User: The target is human IgGFc-binding protein (FCGBP): AECQAWGDPHYVTLDGHRFNFQGTCEYLLSAPCHGPPLGAENFTVTVANEHRGSQAVSYTRSVTLQIYNHSLTLSARWPRKLQVDGVFVTLPFQLDSLLHAHLSGADVVVTTTSGLSLAFDGDSFVRLRVPAAYAGSLCGLCGNYNQDPADDLKAVGGKPAGWQVGGAQGCGECVSKPCPSPCT

The starting nanobody, numbered sequentially along its chain, is: QVQLVESGGALVQPGGSLRLSCAASGFTFSDYYMRWYRQAPGKEREWVAFIMSSGDYTKYEDSVKGRFTISRDDARNTVYLQMNSLKPEDTAVYYCAKDEWYGYEDHWGQGTQVTVSS

Predicted complex (target, then binder):
């Protein structure tokens, strides 16, 4: 299944739930809630969001995948580049038999032998693919991966800001009024 | 079986315009993101444009930004590429693709030739 964040931002969860959320902190996009299923690799994907002129909306500034005891970061600050453990690497990049990263147009694309794949367009569009082995075990903005879109924000009481993992408390969300959206 | 049929390629003078079409069949077109690629002689195929299934997001390779526009018509199962202000370096075979994942799993058409020459 695939989770997406795009625009200012719009989210689609692994279960197909659609919502908008304009926080400007660091948030959990997806991770196993209580460790991975037996035999599956542990991972964490976080996003850091920012305003880009308007205070009414935000955009994904960067996305970080932690897997195999490494940290891979993609960012709008340096499009078409990848940091591994804080150090820029040459693309295409290969980490043993574990993962591969390459450029495809504007996108940096990371694929792993665990089946997890991540792409970021250097601007605001994140795509995360998660294999079926993780079904029912995940937390974050991408939902719990149980094929029921209605419960994807239940763990945080319907409030995506509950997935904050970094930044100042209460940073920029539009929970009390509609944000401008290109989808309306 | 997935089929993608590109059309509209032609010989044009620099500064001219063309509209490419890609007719799609064999899958639920409205569920899929679509891409345009191009391949000049002796070069690797390169990405040109991207459109989400909803049409709400488009993205372009830097050298075509502001000159090319991708669009889709879900009622006709067709993706388009409007190409304006064409340059000799735009000469290539243009392919549409059903986005499976950044070229590794994409399904491809046979392409349509665009030649920009005086």
């Amino acid at each position: 299944a695939e989770c997406q964040a795009w625009g200012d931002p719009h989210y689609v969860t692994l279960d197909g739930h659609r919502f908008n959320f304009q926080g400007t902190c660091e948030y959990l996009l997806s991770a196993p809630c209580h460790g991975p299923p037996l035999g599956a690799e542990n991972f964490t994907v976080t996003v850091a969001n920012e305003h880009r002129g308007s205070q009414a909306v935000s955009y994904t500034r960067s996305v970080t995948l932690q897997i195999y005891n490494h940290s891979l970061t993609l960012s709008a600050r340096w499009p078409r580049k990848l940091q591994v453990d804080g150090v820029f690497v040459t693309l295409p990049f290969q980490l043993d038999s574990l993962l591969h990263a390459h450029l495809s147009g504007a996108d940096v694309v990371v694929t792993t032998t665990s089946g997890l794949s991540l792409a970021f367009d250097g601007d605001s569009f994140v795509r995360l693919r998660v294999p079926a082995a993780y079904a029912g075990s995940l937390c974050g903005l991408c939902g719990n991966y149980n094929q029921d879109p209605a419960d994807d924000l239940k763990a945080v009481g319907g409030k995506p800001a509950g997935w904050q993992v970094g930044g100042a408390q209460g940073c920029g969300e539009c929970v009390s009024k509609p944000c401008p959206s290109p989808c309306t | 079986q997935v089929q993608l049929v590109e059309s509209g390629g032609a010989l044009v003078q620099p500064g001219g315009s063309l509209r490419l079409s890609c007719a799609a069949s064999g899958f639920t077109f409205s569920d899929y993101y679509m891409r345009w690629y191009r391949q000049a002689p002796g070069k690797e195929r390169e990405w040109v444009a991207f459109i989400m299934s909803s049409g709400d997001y488009t993205k372009y390779e830097d050298s075509v930004k502001g000159r090319f526009t991708i669009s889709r018509d879900d009622a006709r199962n067709t993706v388009y590429l409007q190409m304006n202000s064409l340059k000799p370096e735009d000469t290539a075979v243009y392919y549409c693709a059903k986005d499976e994942w950044y070229g590794y799993e994409d399904h491809w058409g046979q392409g349509t030739q665009v030649t920009v020459s005086s």

Advisor: All structures and binding effects here are predictions, not measurements, and may be mistaken.

User: What happens with tyrosine in place of the binder's Asp56 and histidine in place of Trp101?

Advisor: The starting design has no reliable pose, so neither residue has known contacts. The mutant ranks just as poorly and also lacks a convincing placement. The start remains the reference.

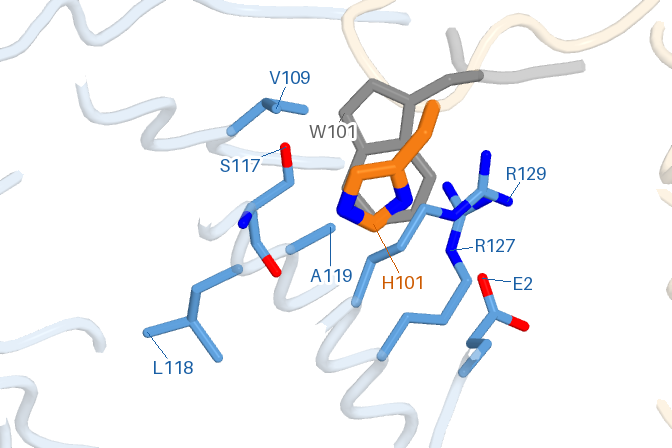
Histidine (orange) in place of Trp101 (gray), with target residues in blue, including Val109, Arg127 and Arg129. Throughout, dashed lines are the polar contacts of just the one model drawn; the text counts only contacts that most of the models share.

User: What about histidine in place of Tyr33, isoleucine in place of Met52 and histidine in place of Tyr104?

Advisor: The ranking stays equally low, again with no trustworthy contacts to interpret.

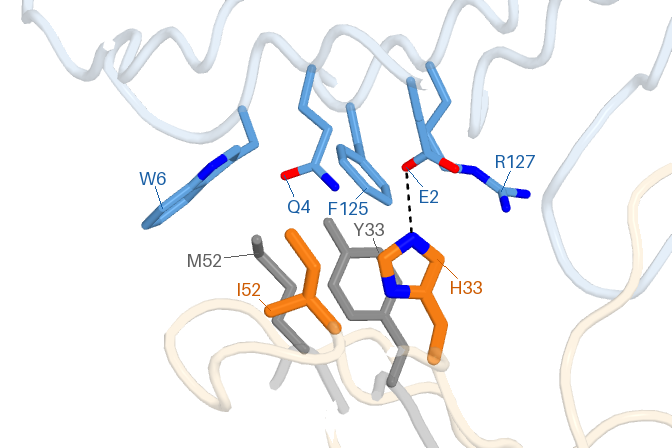
Histidine in place of Tyr33 and isoleucine in place of Met52, with target Gln4, Trp6 and Phe125.

User: And arginine in place of Met52, threonine in place of Gly103 and glycine in place of Tyr104?

Advisor: This mutant ranks better and becomes the reference. A pose emerges in which Arg52, in CDR2, hydrogen-bonds to target Gln4 and lies against Trp6 and Phe125, though near the like-charged Arg18. Binder Thr103 and Gly104 make no lasting contact but may reshape CDR3. No single mutation can take the credit.

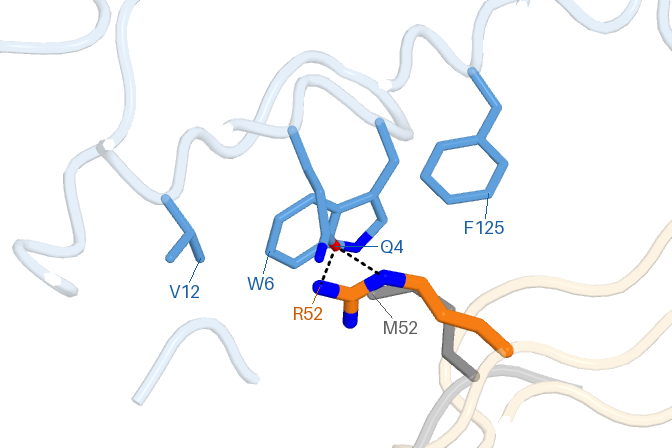
Arginine in place of Met52, with target Gln4, Trp6, Val12 and Phe125.

User: How about asparagine in place of Arg52, proline in place of Ser53 and glutamate in place of Thr103?

Advisor: Of these, only Arg52 steadily touches the target. The predicted effect is neutral, so the reference stays. Asn52 merely grazes target Trp6 and the other two remain free, suggesting that arginine's contacts are dispensable.

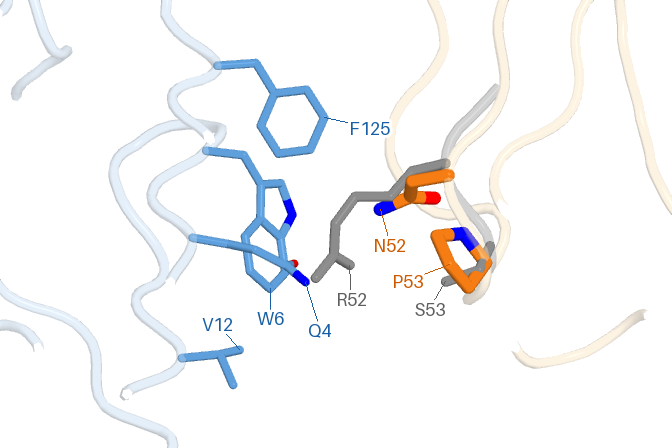
Asparagine in place of Arg52 and proline in place of Ser53, with target Gln4, Trp6 and Phe125.

User: What of leucine in place of Asp56, arginine in place of Tyr57, alanine in place of Trp101 and glutamate in place of Tyr102?

Advisor: In CDR2, Asp56 hydrogen-bonds to target Trp6, while Tyr57 rests on target Trp6 and Phe125 and bonds to Asp121 and Ser124. In CDR3, Trp101 covers a target strand surface including Val109, Ala119, Arg127 and Arg129, the last also touched by binder Tyr102. The mutant ranks far worse and has no dependable pose. Lost aromatic packing is a plausible cause.

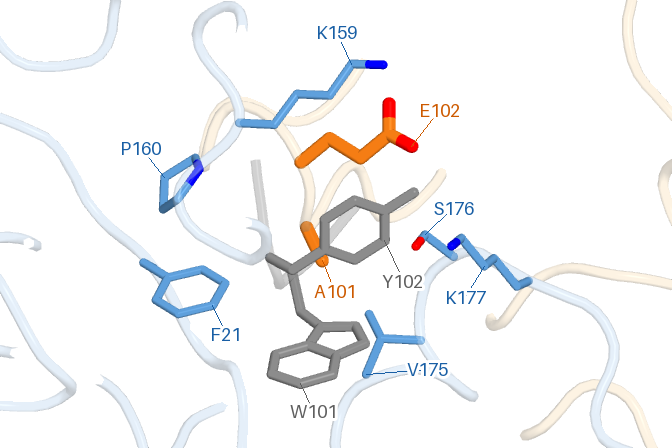
Alanine in place of Trp101 and glutamate in place of Tyr102, with the old binder overlaid on the new pose and target Phe21, Lys159 and Lys177 drawn.

User: And tyrosine in place of Phe50, glutamate in place of Asp56 and lysine in place of Trp101?

Advisor: The old residues meet the target's Phe125, Trp6 and strand surface, respectively. The predicted effect is strongly negative, and the placement again becomes uncertain. Lysine probably cannot replace a broad ring beside two target arginines, although both this mutant and the previous one also alter position 56.

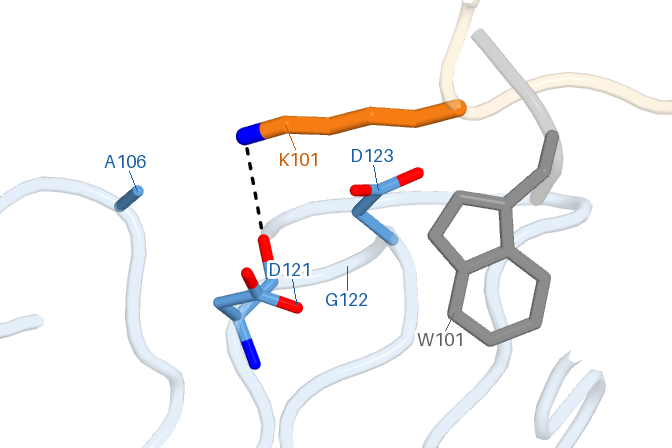
Lysine in place of Trp101, with the old binder overlaid on the new pose and target Ala106, Asp121 and Asp123 drawn.

User: What about serine in place of Phe50, methionine in place of Arg52, aspartate in place of Ser53, and glutamate in place of both Asp99 and Thr103?

Advisor: Phe50 and Arg52 share target Phe125, Ser53 and Thr103 are free, and Asp99 in CDR3 forms a salt bridge with target Arg127. This mutant ranks far better and is the new reference.

Glu99 bridges to both target Arg127 and Arg129, despite the nearby negative Asp107. Ser50 and Met52 only brush target Gly105 and Gln4, respectively. Binder Arg35 and Tyr37 gain contacts with target Gly105, and the Glu100 backbone bonds to target His102, while binder Tyr33 and Asp56 lose hydrogen bonds. Longer reach at 99 and less bulk at 50 may let the binder settle differently, but their effects are not separated.

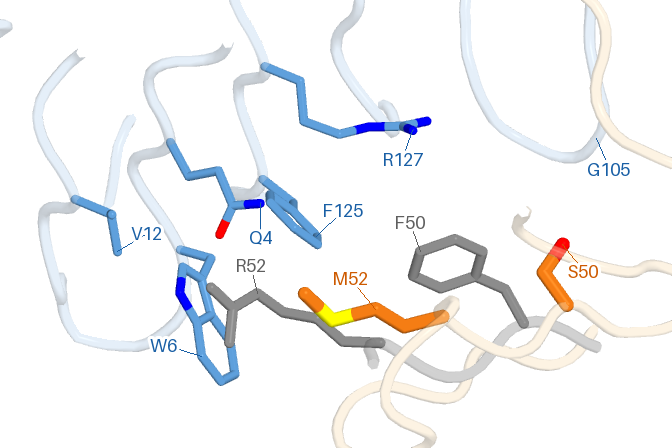
Methionine in place of Arg52 and serine in place of Phe50, with target Gln4, Trp6, Gly105 and Phe125.

User: How does it fare with threonine in place of Ser50, proline in place of Asp53 and aspartate in place of Glu100?

Advisor: Ser50 has that light touch, Glu100 that backbone bond, and Asp53 no stable partner. The ranking hardly moves, and the reference stays. Thr50 and Pro53 make no steady contact, Asp100 skims target His102 and Ser104, and binder Asp56 settles against target Trp6. These contacts seem peripheral.

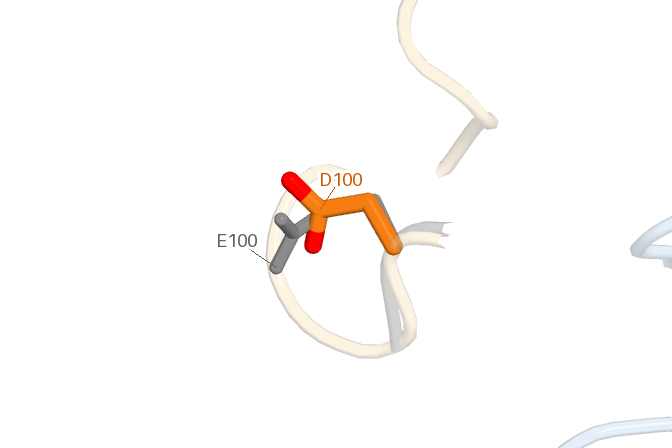
Aspartate in place of Glu100, with no target residue close enough to draw.

User: And just threonine in place of Ser50 and proline in place of Asp53?

Advisor: Between them, the old residues only brush target Gly105. The predicted effect is again neutral, and neither mutation is kept. That touch disappears, as does the bond from binder Glu100 to target His102, so both appear expendable.

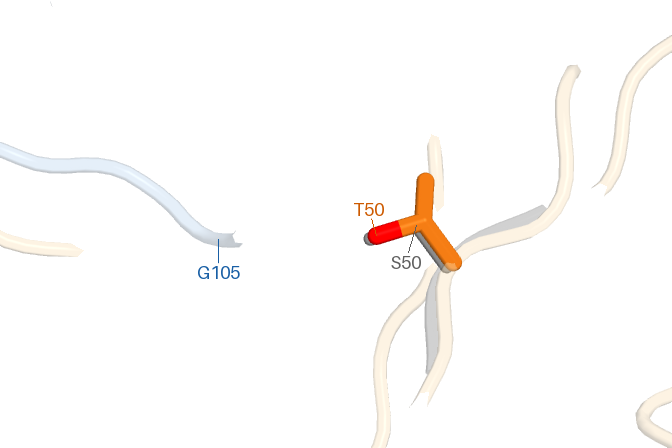
Threonine in place of Ser50, with target Gly105.

User: What about glutamate in place of Tyr32, threonine in place of Ser50 and tyrosine in place of Glu105?

Advisor: Tyr32 in CDR1 has no steady partner, while Ser50 and Glu105 graze target Gly105 and His102, respectively. The predicted effect is positive, making this the reference. Glu32 and Thr50 make no lasting contact and Tyr105 only skims target His102, so the contacts do not explain the gain.

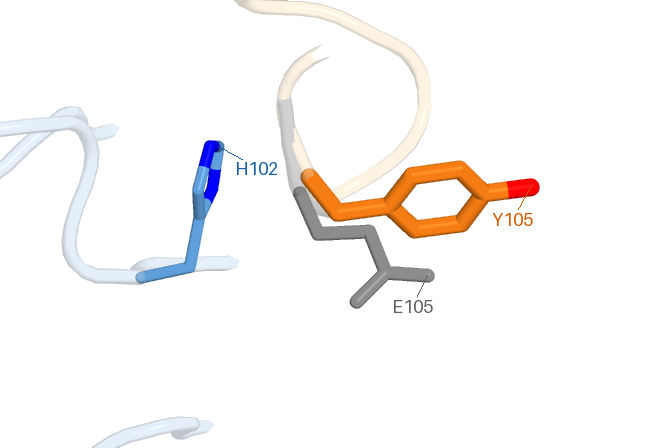
Tyrosine in place of Glu105, with target His102.

User: And serine in place of Asp53 with glutamate in place of Asp56?

Advisor: Asp53 is free, and Asp56 just reaches target Trp6. The mutant ranks about level and is not kept. Ser53 stays free, while the longer Glu56 lies more fully against that tryptophan, apparently to little benefit.

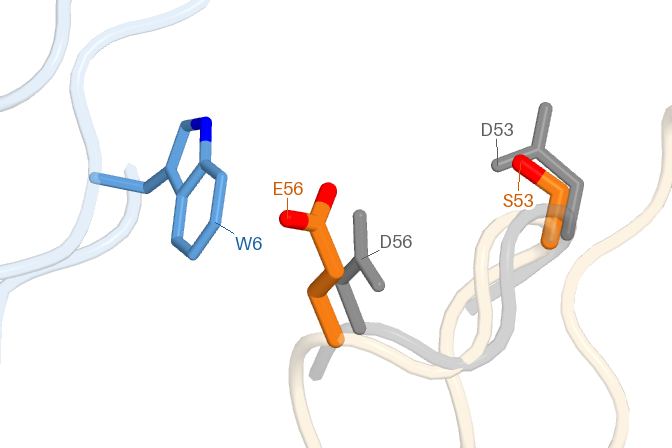
Glutamate in place of Asp56 and serine in place of Asp53, with target Trp6.

User: What does aspartate in place of Glu99 do?

Advisor: Glu99 pairs with target Arg127 and Arg129. With this mutation alone, the design ranks far worse. Asp99 keeps target Arg127 and gains a hydrogen bond to Ser104, but loses the Arg129 bridge. Binder Tyr102 also leaves target Thr111. The charge is unchanged, so glutamate's extra methylene probably supplies the reach to span both arginines.

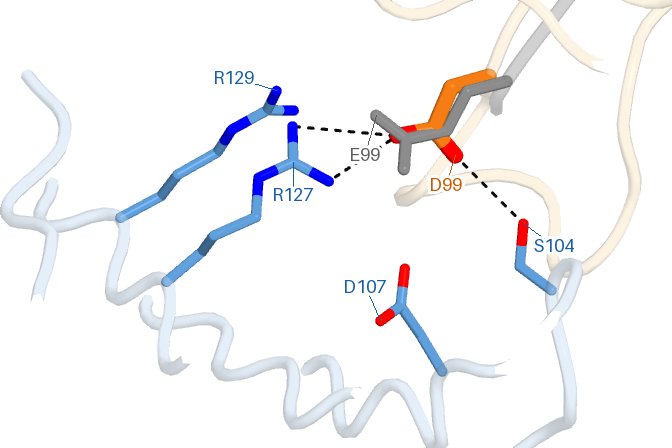
Aspartate in place of Glu99, with target Ser104, Asp107, Arg127 and Arg129.

User: How about arginine in place of Lys59 and threonine in place of Asp106?

Advisor: Lys59 in CDR2 lies against target Ala106 and Asp121, and Asp106 in CDR3 hydrogen-bonds to target Ser104. The predicted effect is large and negative, leaving no reliable pose. Arginine's bulkier tip may fit poorly, or threonine may lose the bond; either could be responsible.

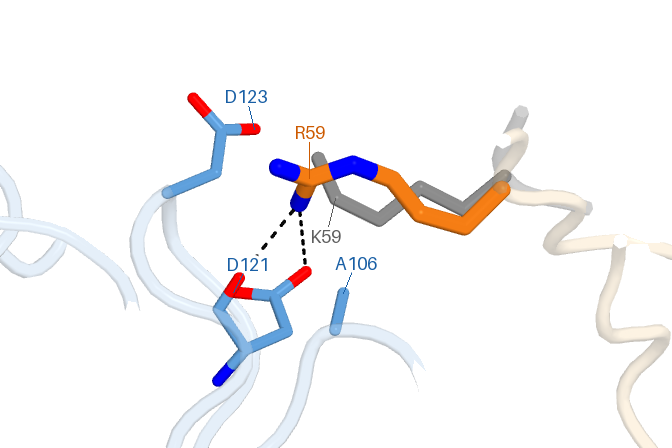
Arginine in place of Lys59, with target Ala106, Asp121 and Asp123.

User: And serine in place of Asp53, glutamate in place of Asp56 and glutamate in place of Tyr105?

Advisor: Asp53 is free, while Asp56 and Tyr105 lightly touch target Trp6 and His102, respectively. The ranking is essentially unchanged, and the reference holds. Glu56 rests on target Trp6, Glu105 grazes target His102, and binder Lys59 gains a salt bridge to target Asp123. Tyr105 therefore seems unnecessary for the earlier gain, which hints at binder Glu32, though no mutant isolates it.

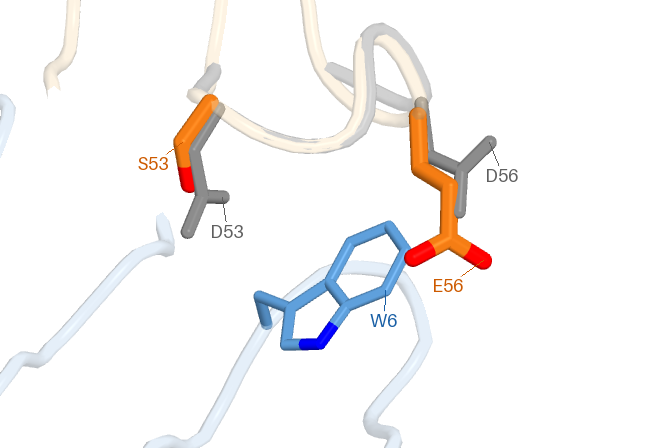
Glutamate in place of Asp56 and serine in place of Asp53, with target Trp6.

User: Which design ranks best overall?

Advisor: The current reference, which ranks far better than the start: QVQLVESGGALVQPGGSLRLSCAASGFTFSDEYMRWYRQAPGKEREWVATIMDSGDYTKYEDSVKGRFTISRDDARNTVYLQMNSLKPEDTAVYYCAKEEWYEGYDHWGQGTQVTVSS

It carries forward Glu32, Thr50, Asp53, Glu99, Glu103, Gly104 and Tyr105, and its interface is confidently predicted.

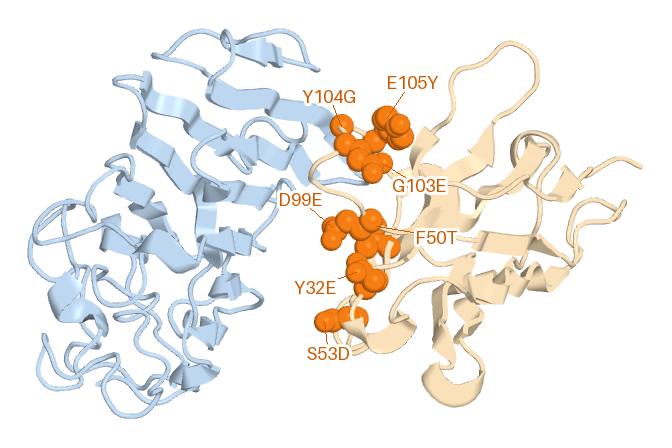
The final complex, with the target pale blue, the binder pale orange and side chains that differ from the start as orange spheres.

User: What does this target want from a binder?

Advisor: Most clearly, the predictions favor glutamate at 99, an acid long enough to reach target Arg127 and Arg129. Combined mutations also suggest keeping a broad aromatic at 101 over the target's strands, tyrosine at 57 against target Phe125 and Asp121, tyrosine at 102 on target Thr111, lysine at 59 beside target Ala106, and aspartate at 106 bonding to target Ser104.

In the model, binder Tyr33 and Met52 also cover target Phe125, while Arg35, Tyr37 and Trp47 hold the target stretch from Ser104 to Asp107, though these last three are never varied. Binder positions 53, 100, 103 and 105 appear tolerant. The predictions argue against shortening Glu99, stripping the interface aromatics, or replacing Lys59 and Asp106 together.